# A nanobody against a MerR family regulator

A surface that mixes positive charge with exposed hydrocarbon asks a binder to cover the nonpolar groups without depriving the charged ones of partners. This site, on a MerR family transcriptional regulator from Bacillota, posed that problem, with arginines lying among leucine and phenylalanine side chains. All structures and outcomes here were computed, and none was confirmed by experiment.

Target sequence: MTQYTSGQFAKLANATLRTIRYYDKEGLLKPSFVASNGFRFYNDNDLIKLQQILLFKYLGFSLAEIKSMNLNDVDPLTLSNALFVQKKMVEEKIG

Starting nanobody: EVQLVESGGGLVQAGGSLRLSCVASGIDVEDYQLAWYRQPPGNERDWVATISGDNLYYADSVKGRFTVSRDNAKNTLYLQMNSLEPEDTATYYCWDIDTGIWGQGTLVTVSS

This is the structural model for those sequences.
């Protein structure tokens, strides 16, 4: 299973490390693995969750609303729809 | 460009104390996962301690004797070493897992 450091994870999601730290601190998105020496790692499922969080924030949802959503189980259709919507919104902002 | 600069090493007698500093540039110590490692003469680098957010982790060999802290305003990571033993003799490095950057190291020699 692929594991990313917080910095690698942030890069993959085009997010800042400060955002990743904030989401961990607030309990919105916790690392999937914490090694015995304390280093934190995220996996591909966490990336899907982060993309969903970022999408909902872009759409105007509050942090509290996002936390109340069931983001723990992400199916391929949900991911595909989220990525499609994100792509469409980026195209409109560039337009 | 990311840089880590360790300082505070020196010669100390067994039972003594030292405080090591690691001044960071190019990263914020508040946001990054940072660790102390040490390399005893002729040996590999060993993990000593980690600070990740508000969480602190220590190797069993240093628990109760070493304390990690940081000063975000000075962008500096600290290692307070108490009750030093000759086995603590090593070059001490700070390390950033996200960038893979090591500092130059600071030598600590503990004499009996």
């Amino acid at each position: 299973m692929t594991q990313y450091t917080s910095g690698q994870f942030a890069k993959l999601a085009n997010a800042t490390l400060r955002t990743i730290r904030y989401y961990d601190k607030e309990g919105l998105l916790k690392p999937s693995f914490v090694a015995s020496n304390g280093f934190r790692f995220y996996n591909d499922n966490d990336l899907i969750k982060l993309q969903q969080i970022l999408l909902f924030k872009y759409l105007g949802f509050s942090l509290a609303e996002i936390k109340s959503m069931n983001l723990n189980d992400v199916d391929p259709l949900t991911l595909s729809n989220a990525l499609f919507v994100q792509k469409k919104m980026v195209e409109e902002k560039i337009g | 460009e990311v840089q880590l600069v360790e300082s505070g090493g020196g010669l100390v007698q067994a039972g003594g104390s030292l405080r090591l500093s690691c001044v960071a540039s190019g990263i914020d110590v508040e946001d990054y996962q940072l660790a102390w490692y040490r390399q005893p003469p002729g040996n590999e680098r060993d993990w000593v301690a980690t600070i990740s957010g508000d969480n602190l982790y220590y190797a069993d060999s240093v628990k109760g004797r070493f304390t990690v802290s940081r000063d975000n305003a000075k962008n500096t990571l600290y290692l307070q070493m108490n009750s030093l033993e000759p086995e603590d003799t090593a070059t001490y490095y700070c390390w950033d897992i996200d960038t893979g950057i090591w500092g130059q190291g600071t030598l600590v020699t503990v004499s009996s």

Numbering is sequential along each chain and follows no antibody scheme. The target presented S6, G7, L17, R18 and R21 on helices, G38 to F41 on strands, and T5 and N37 on loops. The starting nanobody served as the first lead.

## 1. Q33R, N55D and I97N

The interface after Q33R, N55D and I97N was predicted to be far less stable, and no reliable pose emerged. Binder Q33 in CDR1 had lain against target F39 and R40, hydrogen bonding to the R40 backbone. N55 in CDR2 had grazed R40, and I97 in CDR3 had covered target T5, F39 and F41. Added positive charge and lost hydrocarbon were both possible liabilities, but their effects could not be separated.

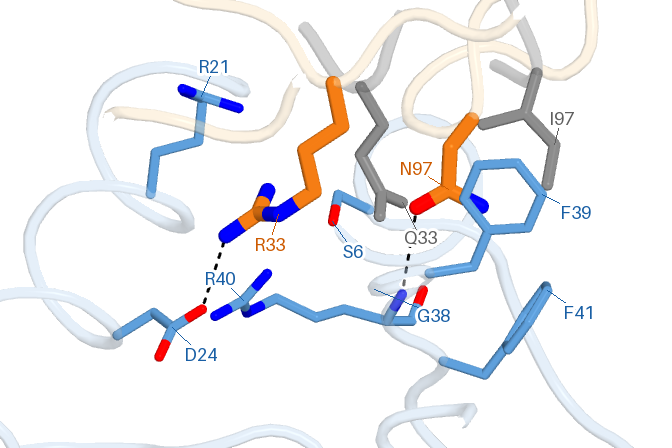
Q33R and I97N near target F39, R40 and F41, with old side chains gray, new ones orange and target residues blue. These views use one predicted model apiece and draw its polar contacts as dashes; the discussion ignores those that don't recur across predictions.

## 2. T50K

T50K greatly weakened predicted binding and left the pose uncertain. The CDR2 threonine had hydrogen bonded to the backbone of target N37 while touching F39. Lysine was probably too long for this close fit, and it brought positive charge to an already basic site.

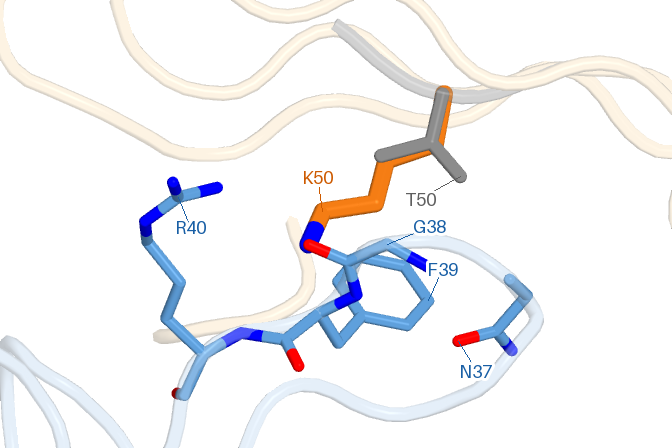
T50K laid onto the earlier design's pose, beside target N37 and F39.

## 3. D28R, D31N and Y57F

Computed affinity fell steeply with D28R, D31N and Y57F, and the binder found no dependable placement. Both CDR1 aspartates had formed salt bridges with target R18, while Y57 in CDR2 had hydrogen bonded to target R40. The mutant reversed one charge, neutralized the other and removed the tyrosine hydroxyl, so no single cause could be assigned.

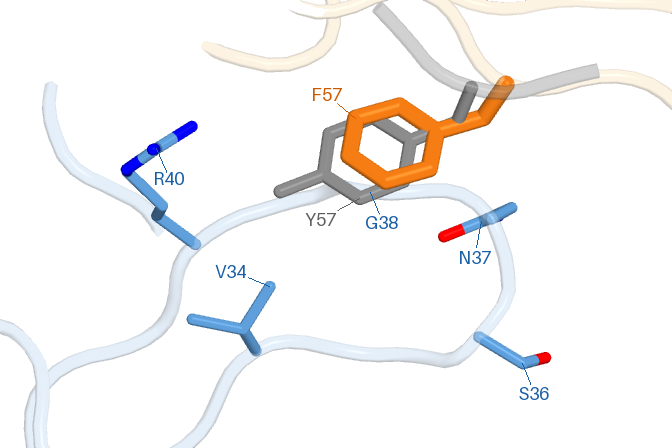
Y57F beside target N37, G38 and R40.

## 4. S52V

All told, the S52V mutant was predicted to bind more strongly, and it became the current lead. The CDR2 serine had only brushed target G38 and R40, whereas valine rested against R40. Arginine has a hydrocarbon stem beneath its charged tip, which may explain why a compact nonpolar neighbor suited it.

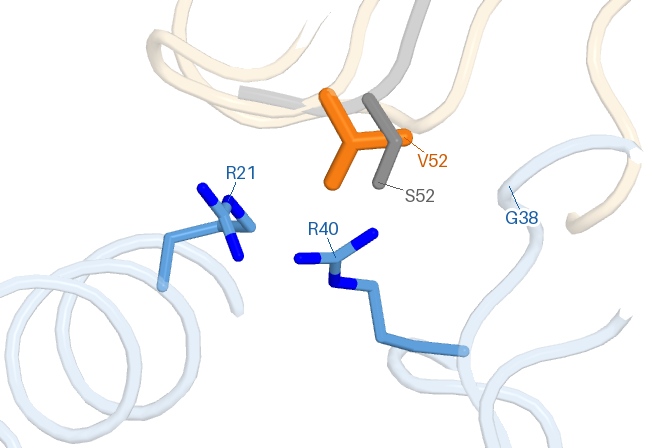
S52V with target R21, G38 and R40.

## 5. Q33S, N55G and G100P

The binder bearing Q33S, N55G and G100P outperformed the current lead in the prediction, and all three mutations were carried forward. S33 gave up the glutamine's contacts with target S6 and R40, stayed against F39 and hydrogen bonded to R21. Neither G55 nor P100, in CDR3, touched the target consistently.

Elsewhere, binder E30 gained a salt bridge with target R18, binder D31 reached target L17, and binder V52 met target R21. The smaller residue at 33 may have let CDR1 settle closer, but glycine and proline could also have reshaped their loops.

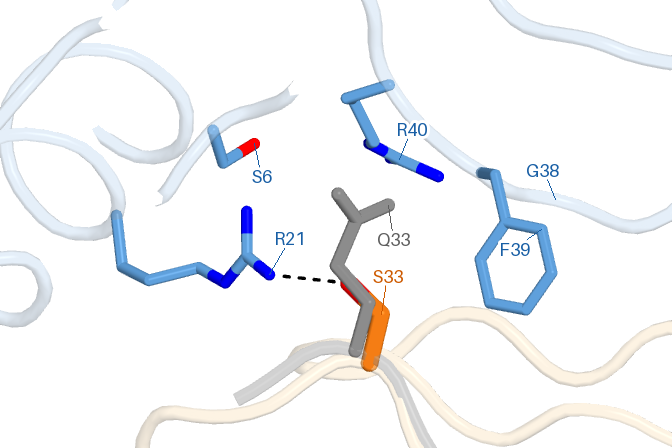
Q33S among target S6, R21, F39 and R40.

## 6. Y32L

The modelled interface after Y32L was much less stable. The CDR1 tyrosine had leaned on target L17, but leucine merely skimmed R21. Binder D31 also lost its packing against L17 and R18, and V52 drew away from R21. Hydrophobicity alone seemed insufficient, perhaps because a flat ring supported the loop better.

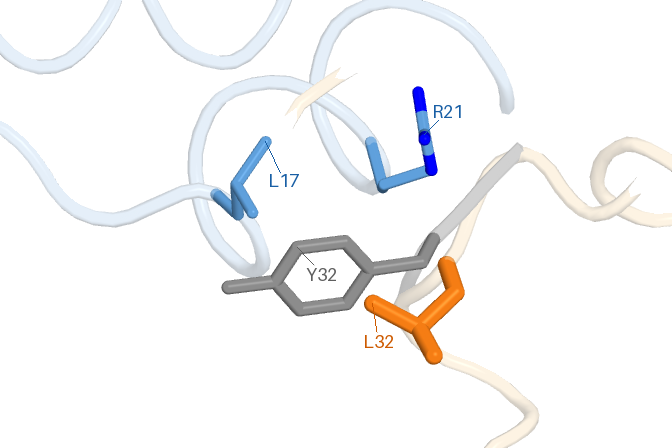
Y32L with target L17 and R21.

## 7. Y32H

Y32H strengthened predicted binding and gave the next lead. Histidine kept the contact with target L17. Binder D98 in CDR3 lost its hydrogen bond to target T5, but gained packing on S6 and L17 and a salt bridge with R21, a residue that binder V52 no longer touched. A smaller ring plausibly preserved the flat contact while giving D98 room to approach.

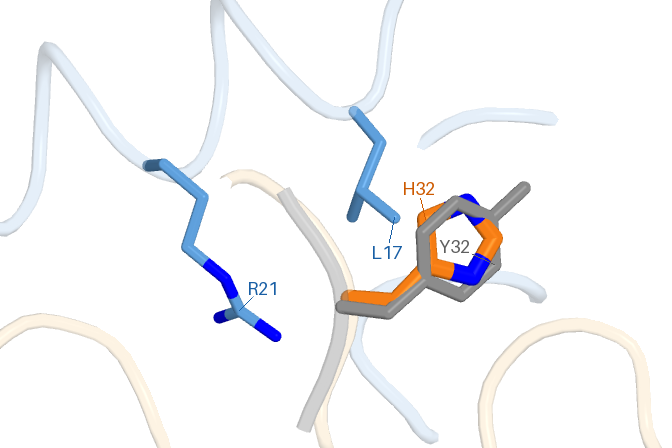
Y32H beside target L17 and R21.

## 8. Y57N

The Y57N mutant's predicted affinity dropped sharply against the current lead. Asparagine still lay against target N37 and G38, but the hydrogen bond to R40 was gone. Although polar, it was probably too short to replace the tyrosine hydroxyl.

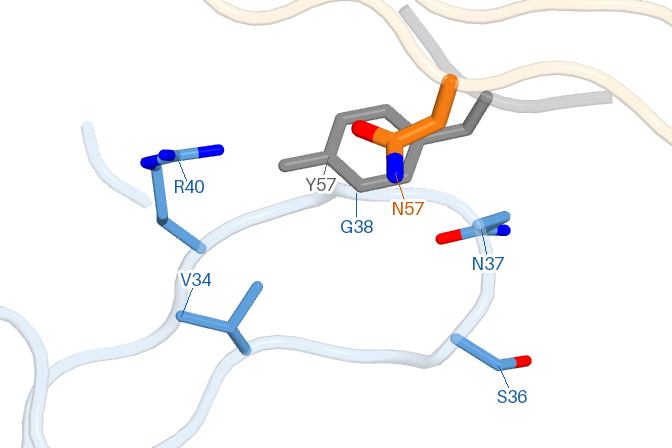
Y57N with target N37, G38 and R40.

## 9. V52D, I97D and P100E

Taken together, V52D, I97D and P100E gave far weaker predicted binding and no trustworthy pose. Binder V52 had rested on target R40 and I97 on T5 and F39, while P100 had made no lasting contact. Acids might seem natural partners for a basic site, but here they displaced nonpolar contacts, and the cost of stripping water from them may have been high.

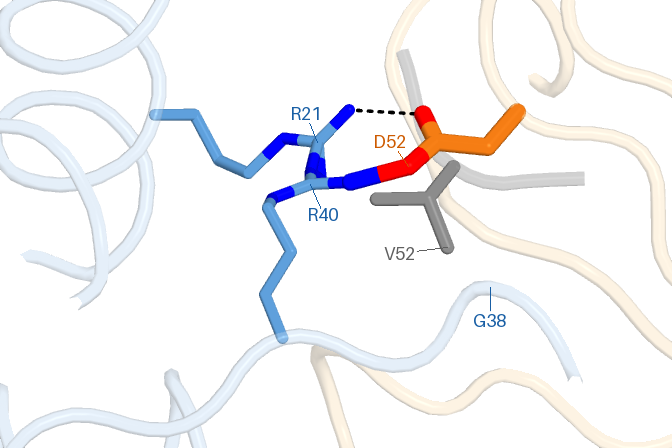
V52D near target R21, G38 and R40.

## 10. D31L, Y57W and D98S

The binder bearing D31L, Y57W and D98S fell far short of the current lead in the prediction and adopted a different pose. Its former partners at these positions had included target R18, R40 and R21, respectively. Now L31 met target D44, L47 and I48, W57 met L79 and L83, and S98 hydrogen bonded to Q51 and the N14 backbone. Losing these arginine contacts together may have released it from the original site.

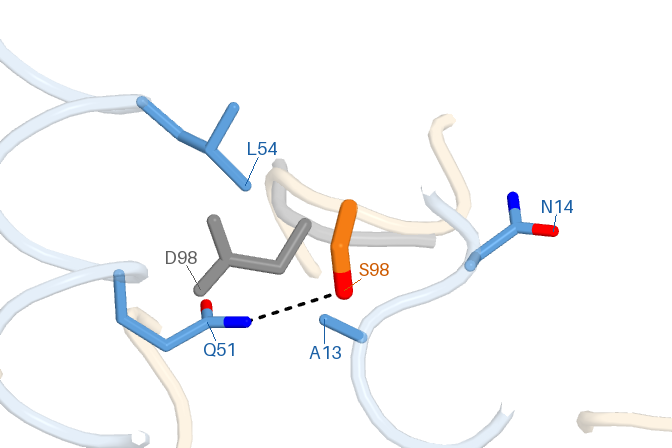
D98S near target N14 and Q51, with the old binder laid onto the new pose.

## 11. D31R

After D31R, the computed interface was far less stable and the pose unresolved. In the current lead, this aspartate lay against target L17 and R18, formed a salt bridge with R18, and hydrogen bonded to R21 through its backbone. Arginine presumably turned attraction into repulsion while adding bulk.

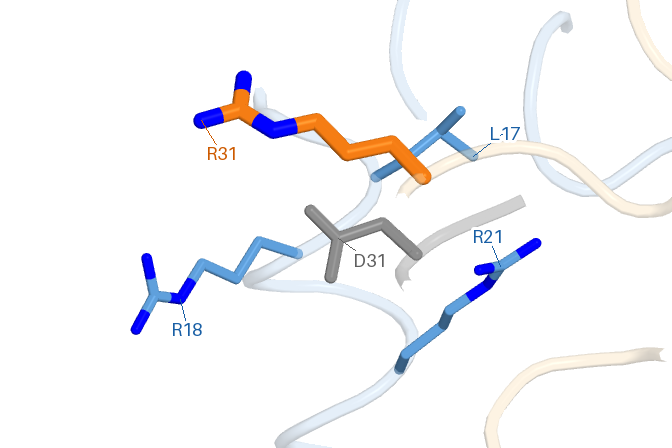
D31R with target L17, R18 and R21.

## 12. D31G

D31G severely weakened predicted binding, again without a credible pose. Glycine could neither crowd nor repel target R18, which suggested that the aspartate's own charge and packing mattered. A more flexible CDR1 may have added to the cost.

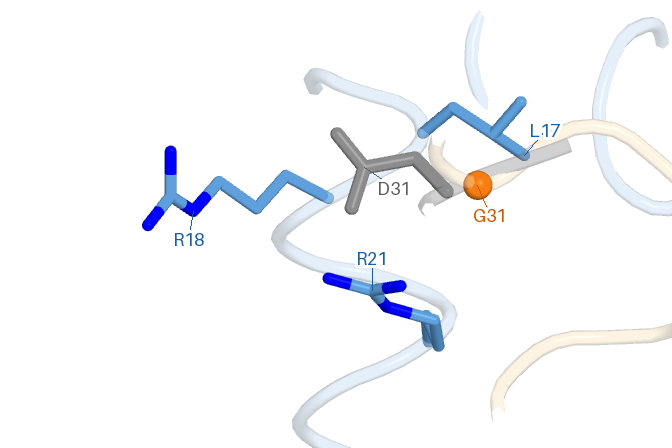
D31G beside target L17, R18 and R21.

## 13. D31E

Predicted affinity decreased greatly with D31E. Glutamate retained the salt bridge and packing with target R18 and the backbone hydrogen bond to R21. However, it lost contact with L17, and binder D98 came away from target S6. These modest changes did not fully explain so large a penalty, but the position appeared to need aspartate's length as well as its charge.

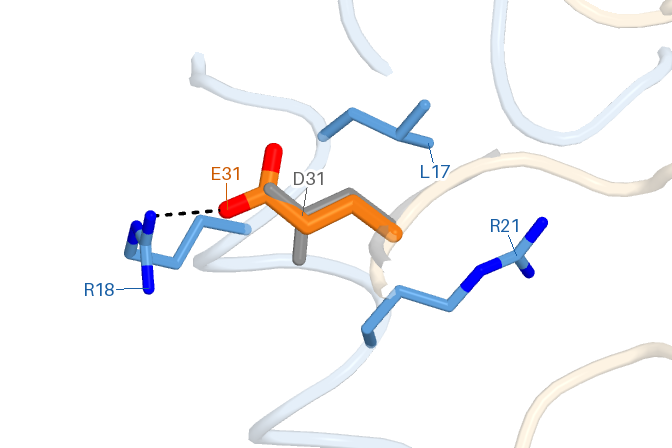
D31E among target L17, R18 and R21.

## 14. Y57I

Overall, the Y57I mutant was expected to bind far more weakly, and it could not be placed with confidence. Isoleucine offered neither a flat face for target N37 and G38 nor a hydroxyl for R40, and either omission could have mattered.

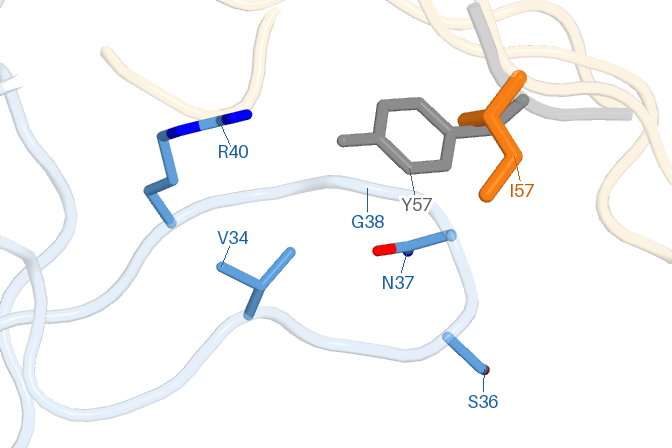
Y57I near target N37, G38 and R40.

## 15. D98N

The binder bearing D98N badly underperformed the current lead in the prediction, with no settled pose. The aspartate had nestled against target S6, G7 and L17, hydrogen bonding to the G7 backbone and pairing with R21. Asparagine is nearly the same size but neutral, so the missing charge was the likeliest cause.

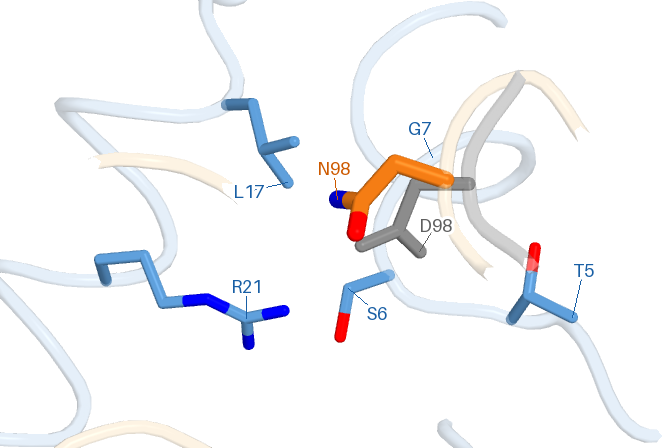
D98N laid onto the earlier design's pose, near target S6, G7, L17 and R21.

## 16. V52H

The interface after V52H was modelled as much less stable. Histidine kept the packing on target R40 and added a hydrogen bond to it. Binder D31 gained a salt bridge with target R21 but lost its backbone hydrogen bond there and its contact with L17, while binder S33 also lost its bond to R21. The larger ring seemingly disturbed CDR1's hold nearby.

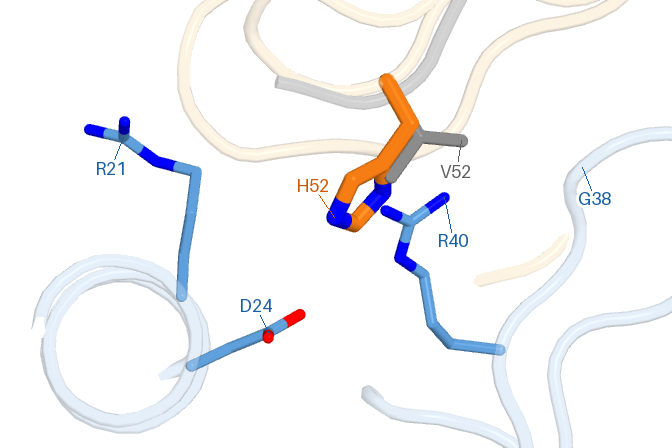
V52H with target R21, G38 and R40.

## 17. Y57M

Y57M greatly weakened predicted binding and yielded no convincing pose. Methionine is long and flexible, but lacks both the ring that lay on target N37 and G38 and a good hydrogen bonding group for R40. Alongside asparagine and isoleucine, it suggested that tyrosine's combination of shape and polarity was hard to replace.

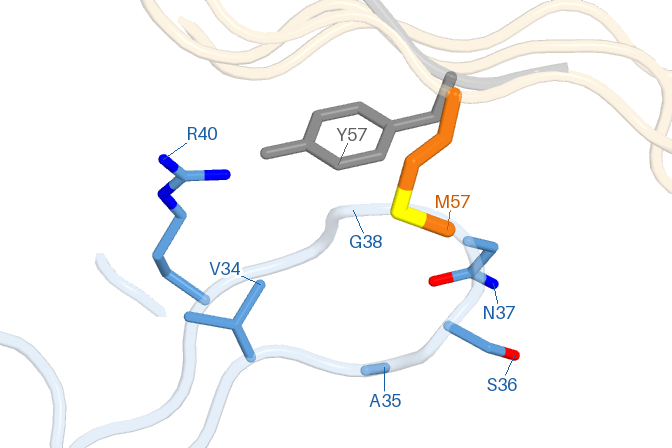
Y57M laid onto the earlier design's pose, beside target N37, G38 and R40.

## 18. V52A

The V52A mutant's computed affinity decreased, though less drastically than with histidine. Alanine still touched target R40, but binder D31 and S33 lost their hydrogen bonds to target R21, and binder D98 left target S6. New hydrogen bonds, from the binder E30 backbone to target R21 and from D98 to target T5, apparently did not compensate. Alanine probably underfilled the space.

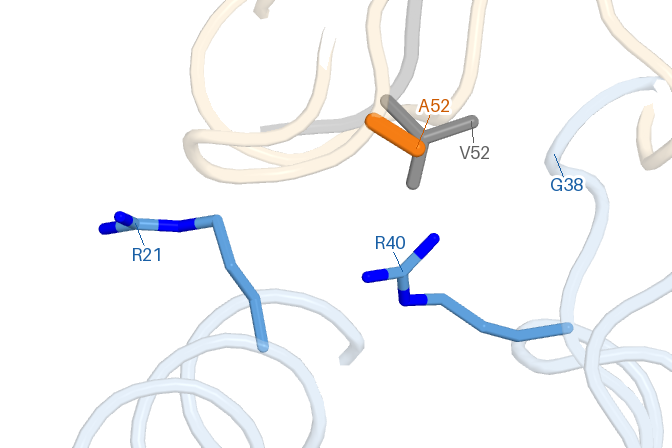
V52A near target R21, G38 and R40.

## 19. V52D

On its own, V52D was predicted to make binding far weaker. Aspartate exchanged valine's packing on target R40 for packing on R21 and salt bridges with both arginines, and binder D98 regained its hydrogen bond to target T5. Yet binder D31 lost its packing on L17 and R18 and its backbone bond to R21. The new charge pairs seemed to come at the expense of CDR1's fit.

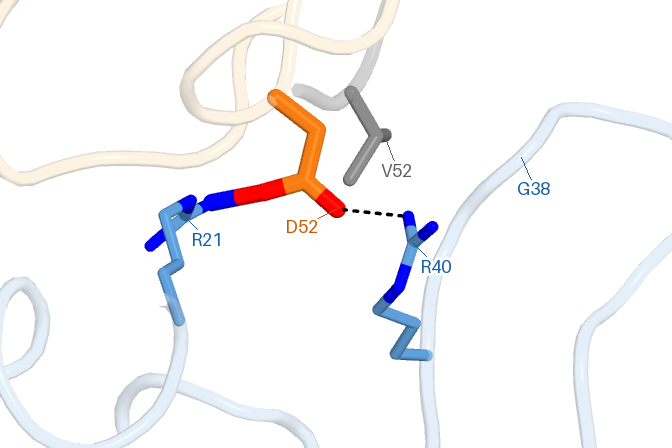
V52D among target R21, G38 and R40.

## What the target asked of a binder

The best design came from mutant 7 and carried Y32H, Q33S, S52V, N55G and G100P. Its predicted binding was far better than that of the starting nanobody, although its modelled interface was only moderately confident.

Final nanobody: EVQLVESGGGLVQAGGSLRLSCVASGIDVEDHSLAWYRQPPGNERDWVATIVGDGLYYADSVKGRFTVSRDNAKNTLYLQMNSLEPEDTATYYCWDIDTPIWGQGTLVTVSS

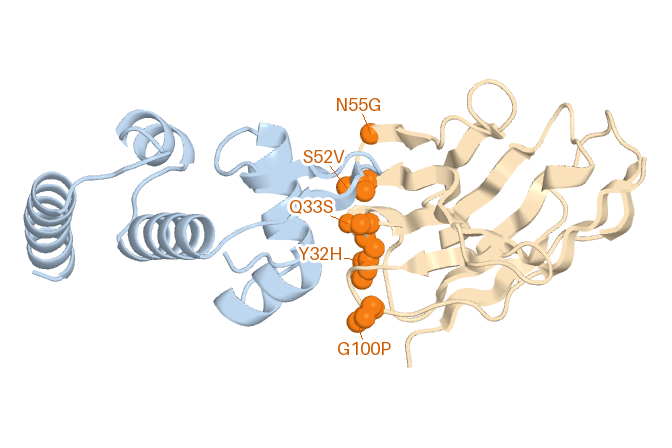
The whole final complex, with the target pale blue, the binder pale orange and side chains that differ from the start as orange spheres.

The predictions favored precisely placed aspartates: binder D31 against target R18 and binder D98 against target R21. Binder D28 also paired with R18, but was never changed alone. At binder position 32 they favored a ring against target L17, with histidine ahead of tyrosine. Target R40 was best served by a compact nonpolar valine at 52 and by tyrosine at 57, which also covered target N37 and G38.

Around target F39 lay binder S33, A35, T50, W95 and I97, with framework W47 against target N37. Of these, only T50 was tested in isolation, and it was preferred to lysine.

The predictions disfavored positive charge at 31 or 50, a longer acid or glycine at 31, a neutral amide at 98, and loss of the ring at 32 or 57. At 52 they disfavored smaller, bulkier and acidic residues alike, even when these added a hydrogen bond or salt bridge.